# Side-chain swaps in a minibinder against a Gordonia dehydratase

The target was a putative pterin-4-alpha-carbinolamine dehydratase from Gordonia.

Target sequence: MDTSESVTEIRWRETSDGLIATFATGSMVRGLDFVTRVVAAAEAANHHPDIDFRYPEVRLTLITHDAENAVTDKDHALAREISGIAGEMTID

Starting binder sequence: SLEEEAERVAREGLRILAKMVKILAKMGVPESFIEKLVEKVEKGMEEAIERILKGDPKAAEKFIKMLEREFNKLAREELKKKRQ

Structure prediction before any mutation:
Amino acid sequence: MDTSESVTEIRWRETSDGLIATFATGSMVRGLDFVTRVVAAAEAANHHPDIDFRYPEVRLTLITHDAENAVTDKDHALAREISGIAGEMTID
Amino acid sequence: SLEEEAERVAREGLRILAKMVKILAKMGVPESFIEKLVEKVEKGMEEAIERILKGDPKAAEKFIKMLEREFNKLAREELKKKRQ
């Protein structure tokens, strides 16, 4: 169900590889500042996205390996928190 | 001037390195791997400065791409250990 009205770079897509989103951070420093906050959220949740840093964007993948590599409520919860971080940083 | 560009790239490189070290340490990357990253970045920065001073228009971009590659290498390997 893909009914997001947000910018396309931060829309999470559910795929066979997990929830995937790309964030257009625009610069190396903004990308690292974003990743800093993402890592803090992941540590607090004890659930970690795969982080692929490709200036000028950051690609995140969320999946629960212990649930037979499926997307779970943990993934959705962290995805929402990360979208909130991006909104606070004005990352589209 | 080329000297002003080299100074700017050096300052930005150090700023980027500091942020990368903080993130990698928070993720639990072993200190010895972080020390090797710092050595690679310092050497890469020296090479970038030299090339900038010689007028290489792609030196700064190549340096930034090297930083990206080295960061991803350590970060993604550590994240594989944390998979649940």

All structures, and all verdicts on whether a swap strengthened, weakened or maintained binding, were computed rather than measured.

## Lys19Asp, Glu68Asn and Asn72Pro

In the binder's first helix, Lys19 lay against target Val29 and Leu32 and formed a salt bridge with Asp33. In its third helix, Glu68 touched target Phe53 and Arg54, while Asn72 hydrogen-bonded to target Asp52 and the Phe53 backbone.

With Lys19Asp, Glu68Asn and Asn72Pro, predicted affinity was far lower than for the starting design, and the binder could not be placed reliably. Proline probably disturbed the helix, and aspartate may have repelled target Asp33.

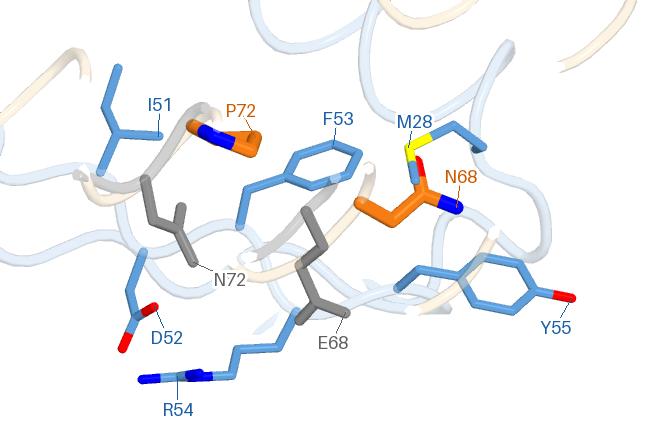
Glu68Asn and Asn72Pro overlaid on the earlier pose near target Asp52, Phe53 and Arg54, with old side chains gray, new ones orange and target residues blue. Only one of the repeated predictions is pictured each time, with dashes for its possible hydrogen bonds; only those that persist from model to model count as bonds in the text.

## Ile23Glu, Glu68Arg and Arg83Gly

Ile23Glu replaced a first-helix residue nestled against target Leu32, Val35 and Thr36. Glu68Arg reversed the charge beside target Arg54, and Arg83Gly removed a tail side chain hydrogen-bonded to target His65.

The variant came out far behind in the prediction, without a dependable binding mode. Burying a carboxylate among nonpolar groups is costly, as is pairing two arginines, and either could have contributed.

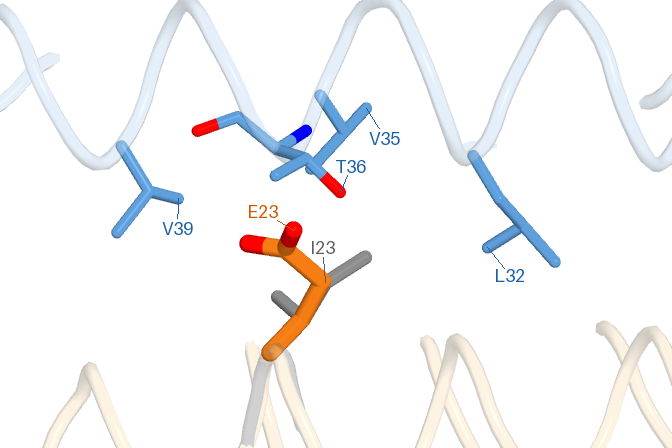
Ile23Glu overlaid on the earlier pose, with target Leu32, Val35 and Thr36.

## Glu68Asp, Asn72Ala and Gln84Leu

Glu68Asp and Asn72Ala shortened two side chains resting on target Phe53. Gln84Leu changed the binder's last residue, whose backbone bonded to the backbones of target His65 and Asp66.

These swaps were expected to reduce affinity sharply, and no trustworthy complex emerged. Alanine cannot make asparagine's side-chain hydrogen bonds, a plausible part of the loss.

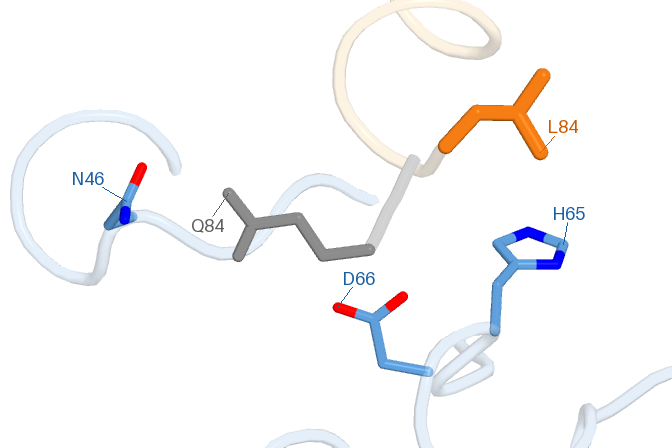
Gln84Leu overlaid on the earlier pose, with target Asn46, His65 and Asp66.

## Asn72His and Leu79His

Asn72His and Leu79His placed histidines along a target strand, where binder Asn72 had met Asp52 and Phe53, and binder Leu79 had covered Asp50 and Ile51.

Predicted affinity was much lower, and the binder's position was uncertain. Histidine can hydrogen-bond, but its ring may not have matched asparagine's geometry.

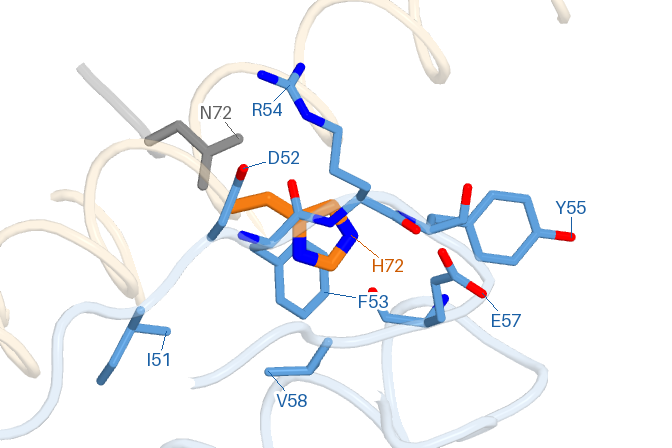
Asn72His overlaid on the earlier pose, with target Asp52 and Phe53.

## Ile16Trp, Glu68Trp and Arg76Asn

Ile16Trp enlarged a residue touching target Met28 and Leu32, and Glu68Trp enlarged one touching target Phe53 and Arg54. Arg76Asn replaced the salt-bridge partner of target Asp50 and Asp52.

The prediction put this variant far behind, with no clear docking arrangement. Two bulky tryptophans may have held the helices away from the surface.

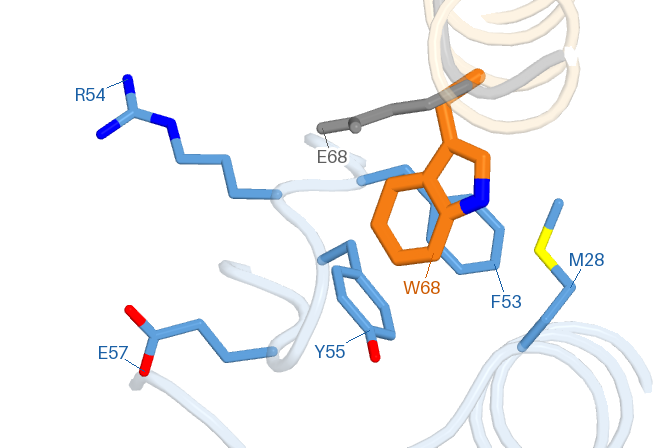
Glu68Trp beside target Met28, Phe53, Arg54 and Tyr55.

## Lys19Met, Asn72Lys and Lys82Ser

Lys19Met removed the charge facing target Asp33, while Asn72Lys added one beside target Asp52. Lys82Ser shortened a tail residue that paired with target Glu43 and leaned on His48.

The combination was expected to reduce affinity greatly, leaving the starting design as the running best. No reliable contacts could be read, though lysine was perhaps too long to reproduce the bonds of binder Asn72.

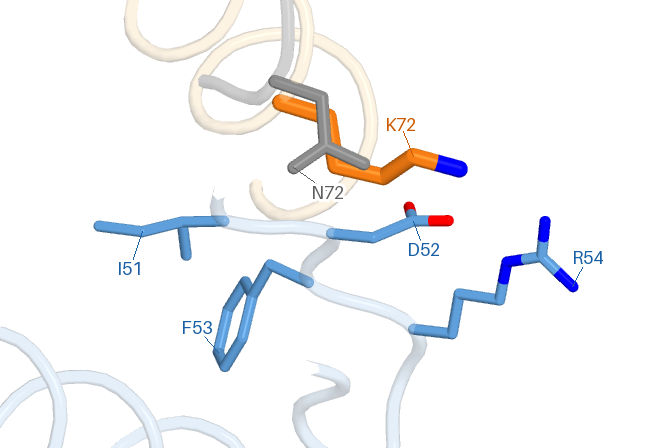
Asn72Lys beside target Ile51, Asp52, Phe53 and Arg54.

## Lys19Met and Glu61Met

Lys19Met again replaced the lysine beside target Val29, Leu32 and Asp33, now with Glu61Met at a third-helix position lacking any consistent target contact.

Predicted affinity was higher, and this variant became the running best. Binder Met19 touched the same neighbors without the salt bridge, and Met61 reached target Tyr55. Binder Ile64 gained contact with target Met28, while Arg76 lost its bridge to target Asp50. Added nonpolar contact probably helped, though neither methionine could be credited alone. The previous variant's loss now seemed more likely to lie with Asn72Lys or Lys82Ser.

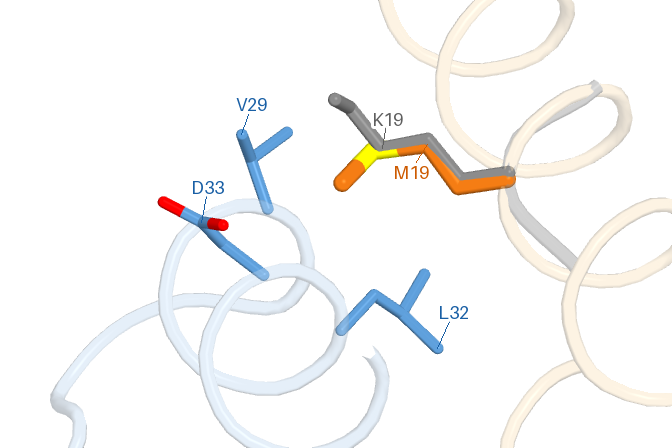
Lys19Met beside target Val29, Leu32 and Asp33.

## Glu68Ile and Phe71Met

Glu68Ile put a branched hydrocarbon beside target Phe53 and Arg54. Phe71Met replaced a ring that spanned target Leu32 and Phe53.

This pair came out far behind the running best in the prediction and had no convincing placement. Flexible methionine may have filled the space between the target's helix and strand less well than a flat ring.

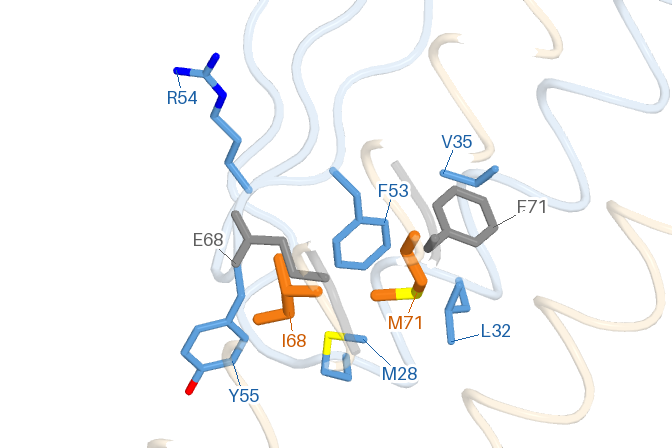
Glu68Ile and Phe71Met overlaid on the earlier pose, with target Leu32, Phe53 and Arg54.

## Glu68Ala and Asn72Gln

Glu68Ala trimmed the side chain lying along target Phe53 and Arg54. Asn72Gln lengthened the amide bonded to target Asp52 and the Phe53 backbone.

Predicted affinity was far lower. Binder Ala68 touched target Met28 and Phe53 but no longer Arg54, and Gln72 kept the backbone bond but lost the one to target Asp52. Reach may therefore have mattered as much as functional group.

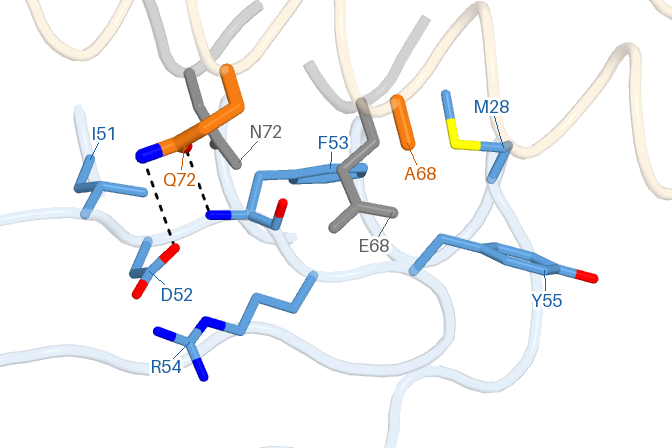
Glu68Ala and Asn72Gln beside target Met28, Asp52, Phe53 and Arg54.

## Met20Arg and Met61Ala

Met20Arg changed a methionine resting on target Leu32, and Met61Ala cut back the one on target Tyr55.

The swaps were expected to reduce affinity severely, and the model settled on no credible complex. Arginine probably suited the nonpolar patch poorly, while alanine was likely too short to reach the tyrosine.

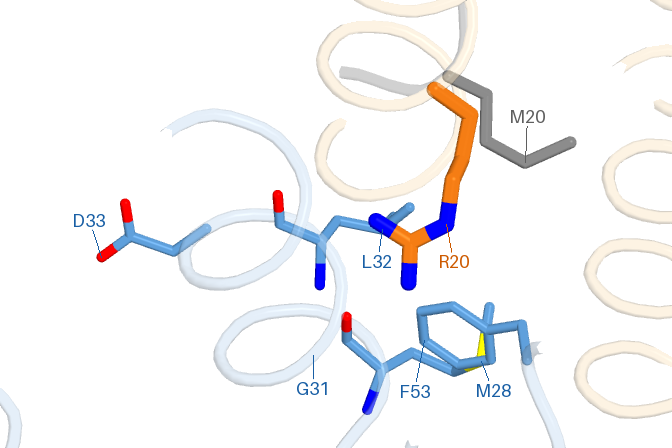
Met20Arg overlaid on the earlier pose, with target Met28, Leu32 and Phe53.

## Met19Lys and Glu68Gln

Met19Lys restored lysine where methionine touched target Val29, Leu32 and Asp33. Glu68Gln neutralized the residue against target Phe53 and Arg54.

The variant came out behind in the prediction. The salt bridge to target Asp33 returned, and binder Gln68 bonded to the target's Tyr55 backbone but left Phe53. These polar links apparently did not repay what methionine or glutamate had supplied.

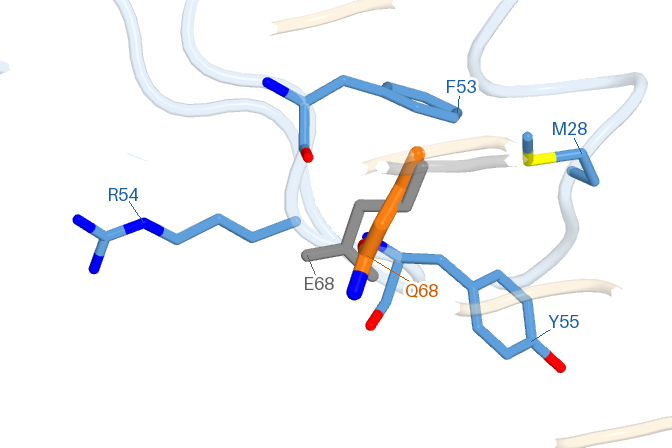
Glu68Gln beside target Phe53, Arg54 and Tyr55.

## Arg15Leu and Asn72Ser

Arg15Leu altered a first-helix contact with target Val29, and Asn72Ser shortened the hydrogen-bonding partner of target Asp52 and Phe53.

Predicted affinity was lower. Leucine still touched target Val29 and serine kept the Phe53 backbone bond, but the Asp52 bond disappeared, as did binder Ile64's contact with target Met28. As with glutamine, satisfying only part of asparagine's role seemed insufficient.

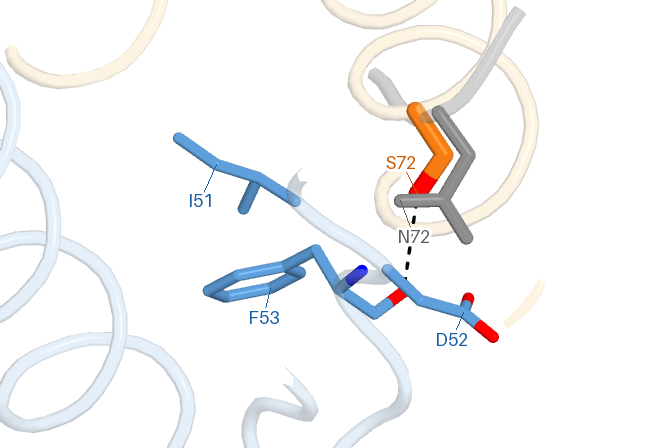
Asn72Ser beside target Ile51, Asp52 and Phe53.

## Lys26Met and Gln84Asn

Lys26Met replaced a first-helix lysine that, in the running best, only grazed target Val39 and Glu43. Gln84Asn shortened the terminal residue, by then just brushing target Asp66.

Together they were expected to enhance affinity, and both were carried forward. Binder Met26 lay across target Thr36, Val39 and Ala40, while Asn84 hydrogen-bonded to target His47 and the backbones of Asn46 and His65. Binder Phe71 lost touch with target Leu32. Either the wider nonpolar cover or the better-attached tail could explain the gain.

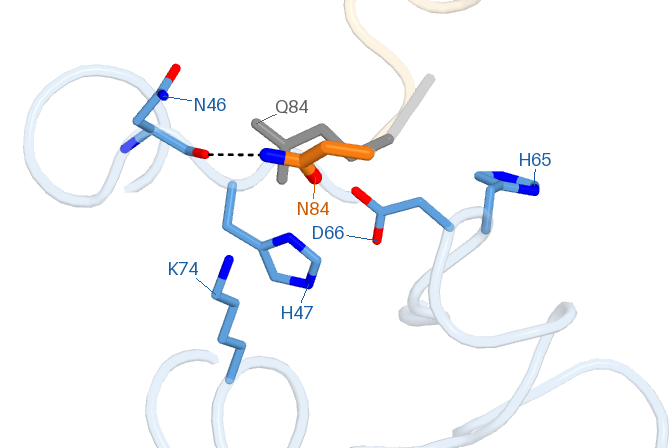
Gln84Asn beside target Asn46, His47, His65 and Asp66.

## Met27Ile and Asn84Lys

Met27Ile changed a contact with target Val39, and Asn84Lys replaced the residue bonded to target Asn46, His47 and His65.

Predicted affinity was about the same, so the running best stood. Isoleucine still met target Val39, whereas lysine kept only the backbone bond to target His65. Gains elsewhere may have compensated: binder Phe71 returned to target Leu32, and Arg76 engaged target Asp50 and Ile51.

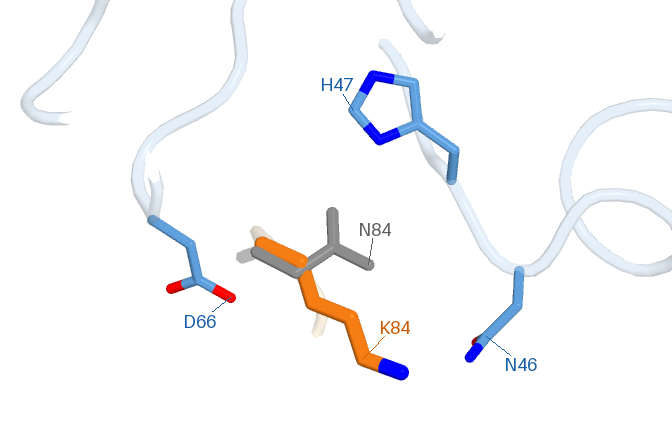
Asn84Lys beside target Asn46, His47 and Asp66.

## Ile23Leu and Asn84Gln

Ile23Leu moved the branch point of the side chain against target Leu32, Val35 and Thr36. Asn84Gln lengthened the partner of target Asn46, His47 and His65.

In the prediction, this variant fell behind. Leucine traded target Leu32 for Val39, and glutamine made only backbone bonds, to target His65 and Asp66. Binder Ile16 also lost target Leu32, and Met26 lost target Ala40, suggesting a less snug first helix.

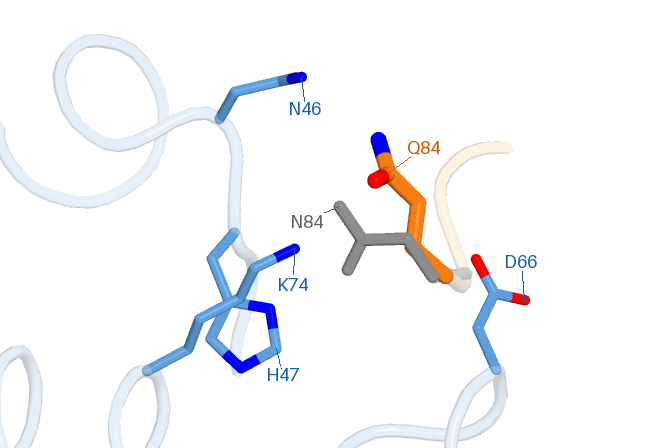
Asn84Gln beside target Asn46, His47 and Asp66.

## Arg15Glu and Leu79Glu

Arg15Glu reversed the charge beside target Val29. Leu79Glu put an acid where leucine touched target His48, Asp50 and Ile51.

The variant came out roughly level in the prediction and was not kept. Binder Glu15 scarcely reached target Val29. Binder Glu79 sat near the like charge of target Asp50 but hydrogen-bonded to the Ile51 backbone, possibly offsetting the repulsion.

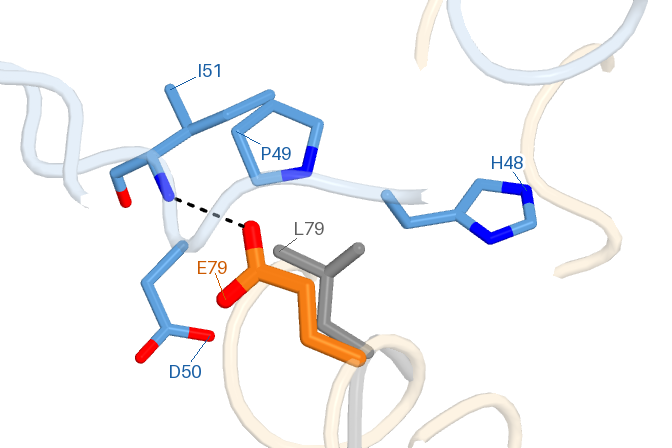
Leu79Glu beside target His48, Asp50 and Ile51.

## Ile16Val, Ala75Val and Arg83Thr

Ile16Val trimmed a residue against target Met28 and Leu32. Ala75Val enlarged a third-helix residue with no persistent contact, and Arg83Thr replaced one resting on target His65.

Predicted affinity was higher, making this the running best. Binder Val16 kept both neighbors, Val75 reached target Ile51, and Thr83 only skimmed target Asn46 and Asp66. Binder Phe71 regained target Leu32, and Asn84 bonded to the target's His48 backbone, although Ile64 and Leu79 lost target Met28 and Ile51, respectively. Filling space over the strand may have helped, as may the resettled tail.

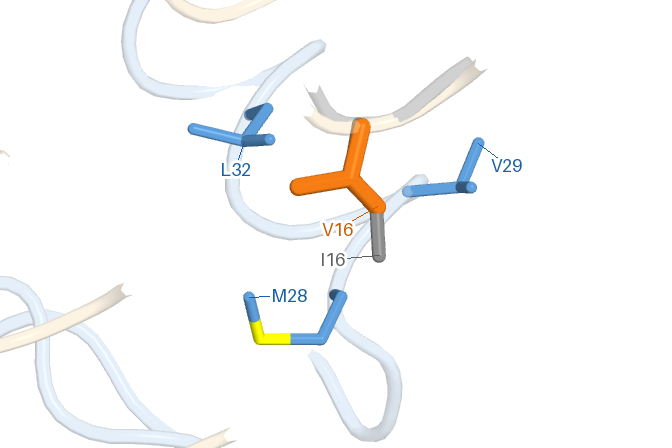
Ile16Val beside target Met28, Val29 and Leu32.

## Met19Lys, Leu79Phe and Asn84Ala

Met19Lys returned a charge beside target Val29, Leu32 and Asp33, and Leu79Phe enlarged the residue on target His48 and Asp50. Asn84Ala replaced a residue touching target His47 and bonded to the backbones of His48, Ile63, His65 and Asp66.

The swaps were expected to reduce affinity. Lysine recovered the bridge to target Asp33 and phenylalanine added target Pro49, but alanine made no lasting contact. Losing the terminal bonds, the methionine or both probably outweighed the additions.

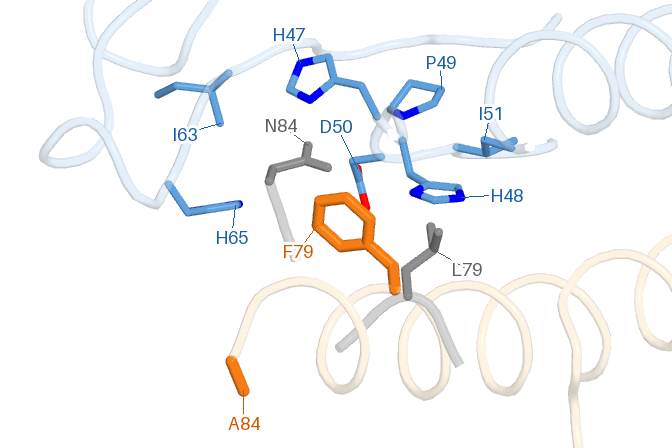
Leu79Phe and Asn84Ala beside target His47, His48, Pro49, Asp50 and His65.

## The final design

The overall best carried Ile16Val, Lys19Met, Lys26Met, Glu61Met, Ala75Val, Arg83Thr and Gln84Asn. Its predicted affinity was far higher than the starting design's, and its interface was modelled with confidence.

Final binder sequence: SLEEEAERVAREGLRVLAMMVKILAMMGVPESFIEKLVEKVEKGMEEAIERILKGDPKAAMKFIKMLEREFNKLVREELKKKTN

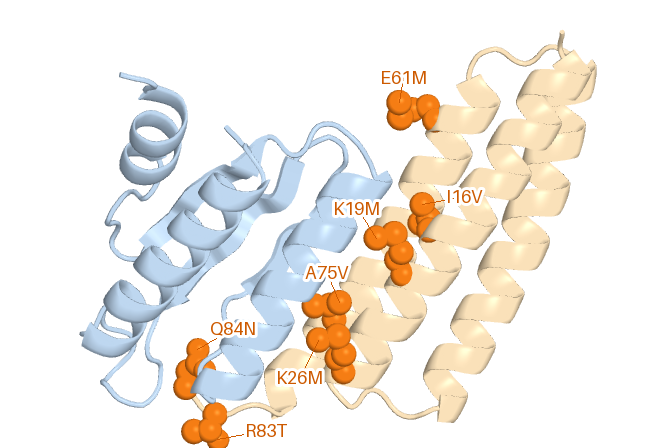
The final complex, with the target pale blue, the binder pale orange and side chains that differ from the start as orange spheres.

## What this target wants from a binder

Because swaps always came in groups, preferences at single positions remained inferences. Along the target helix from Met28 to Ala40, the predictions favored nonpolar binder side chains: valine at 16, isoleucine at 23 and methionine at 19, 20, 26 and 27, with isoleucine tolerated at 27.

Along the target strand from Asp50 to Arg54, they favored binder Phe71 and Val75 for nonpolar contact, alongside Glu68 and Asn72. Every variant that replaced either polar residue came out behind, and asparagine seemed particularly suited to bonding both target Asp52 and the Phe53 backbone. In the binder's tail, the favored design paired Lys82 with target Glu43 and set Asn84 against the target's histidine-bearing loops. Binder positions 15 and 79 appeared more forgiving.

The predictions disfavored variants with charge at binder positions 20 or 23, tryptophan at 16 and 68, proline in the third helix or alanine at 84. Variants that gave up binder Met19 to restore a salt bridge also had lower predicted affinity.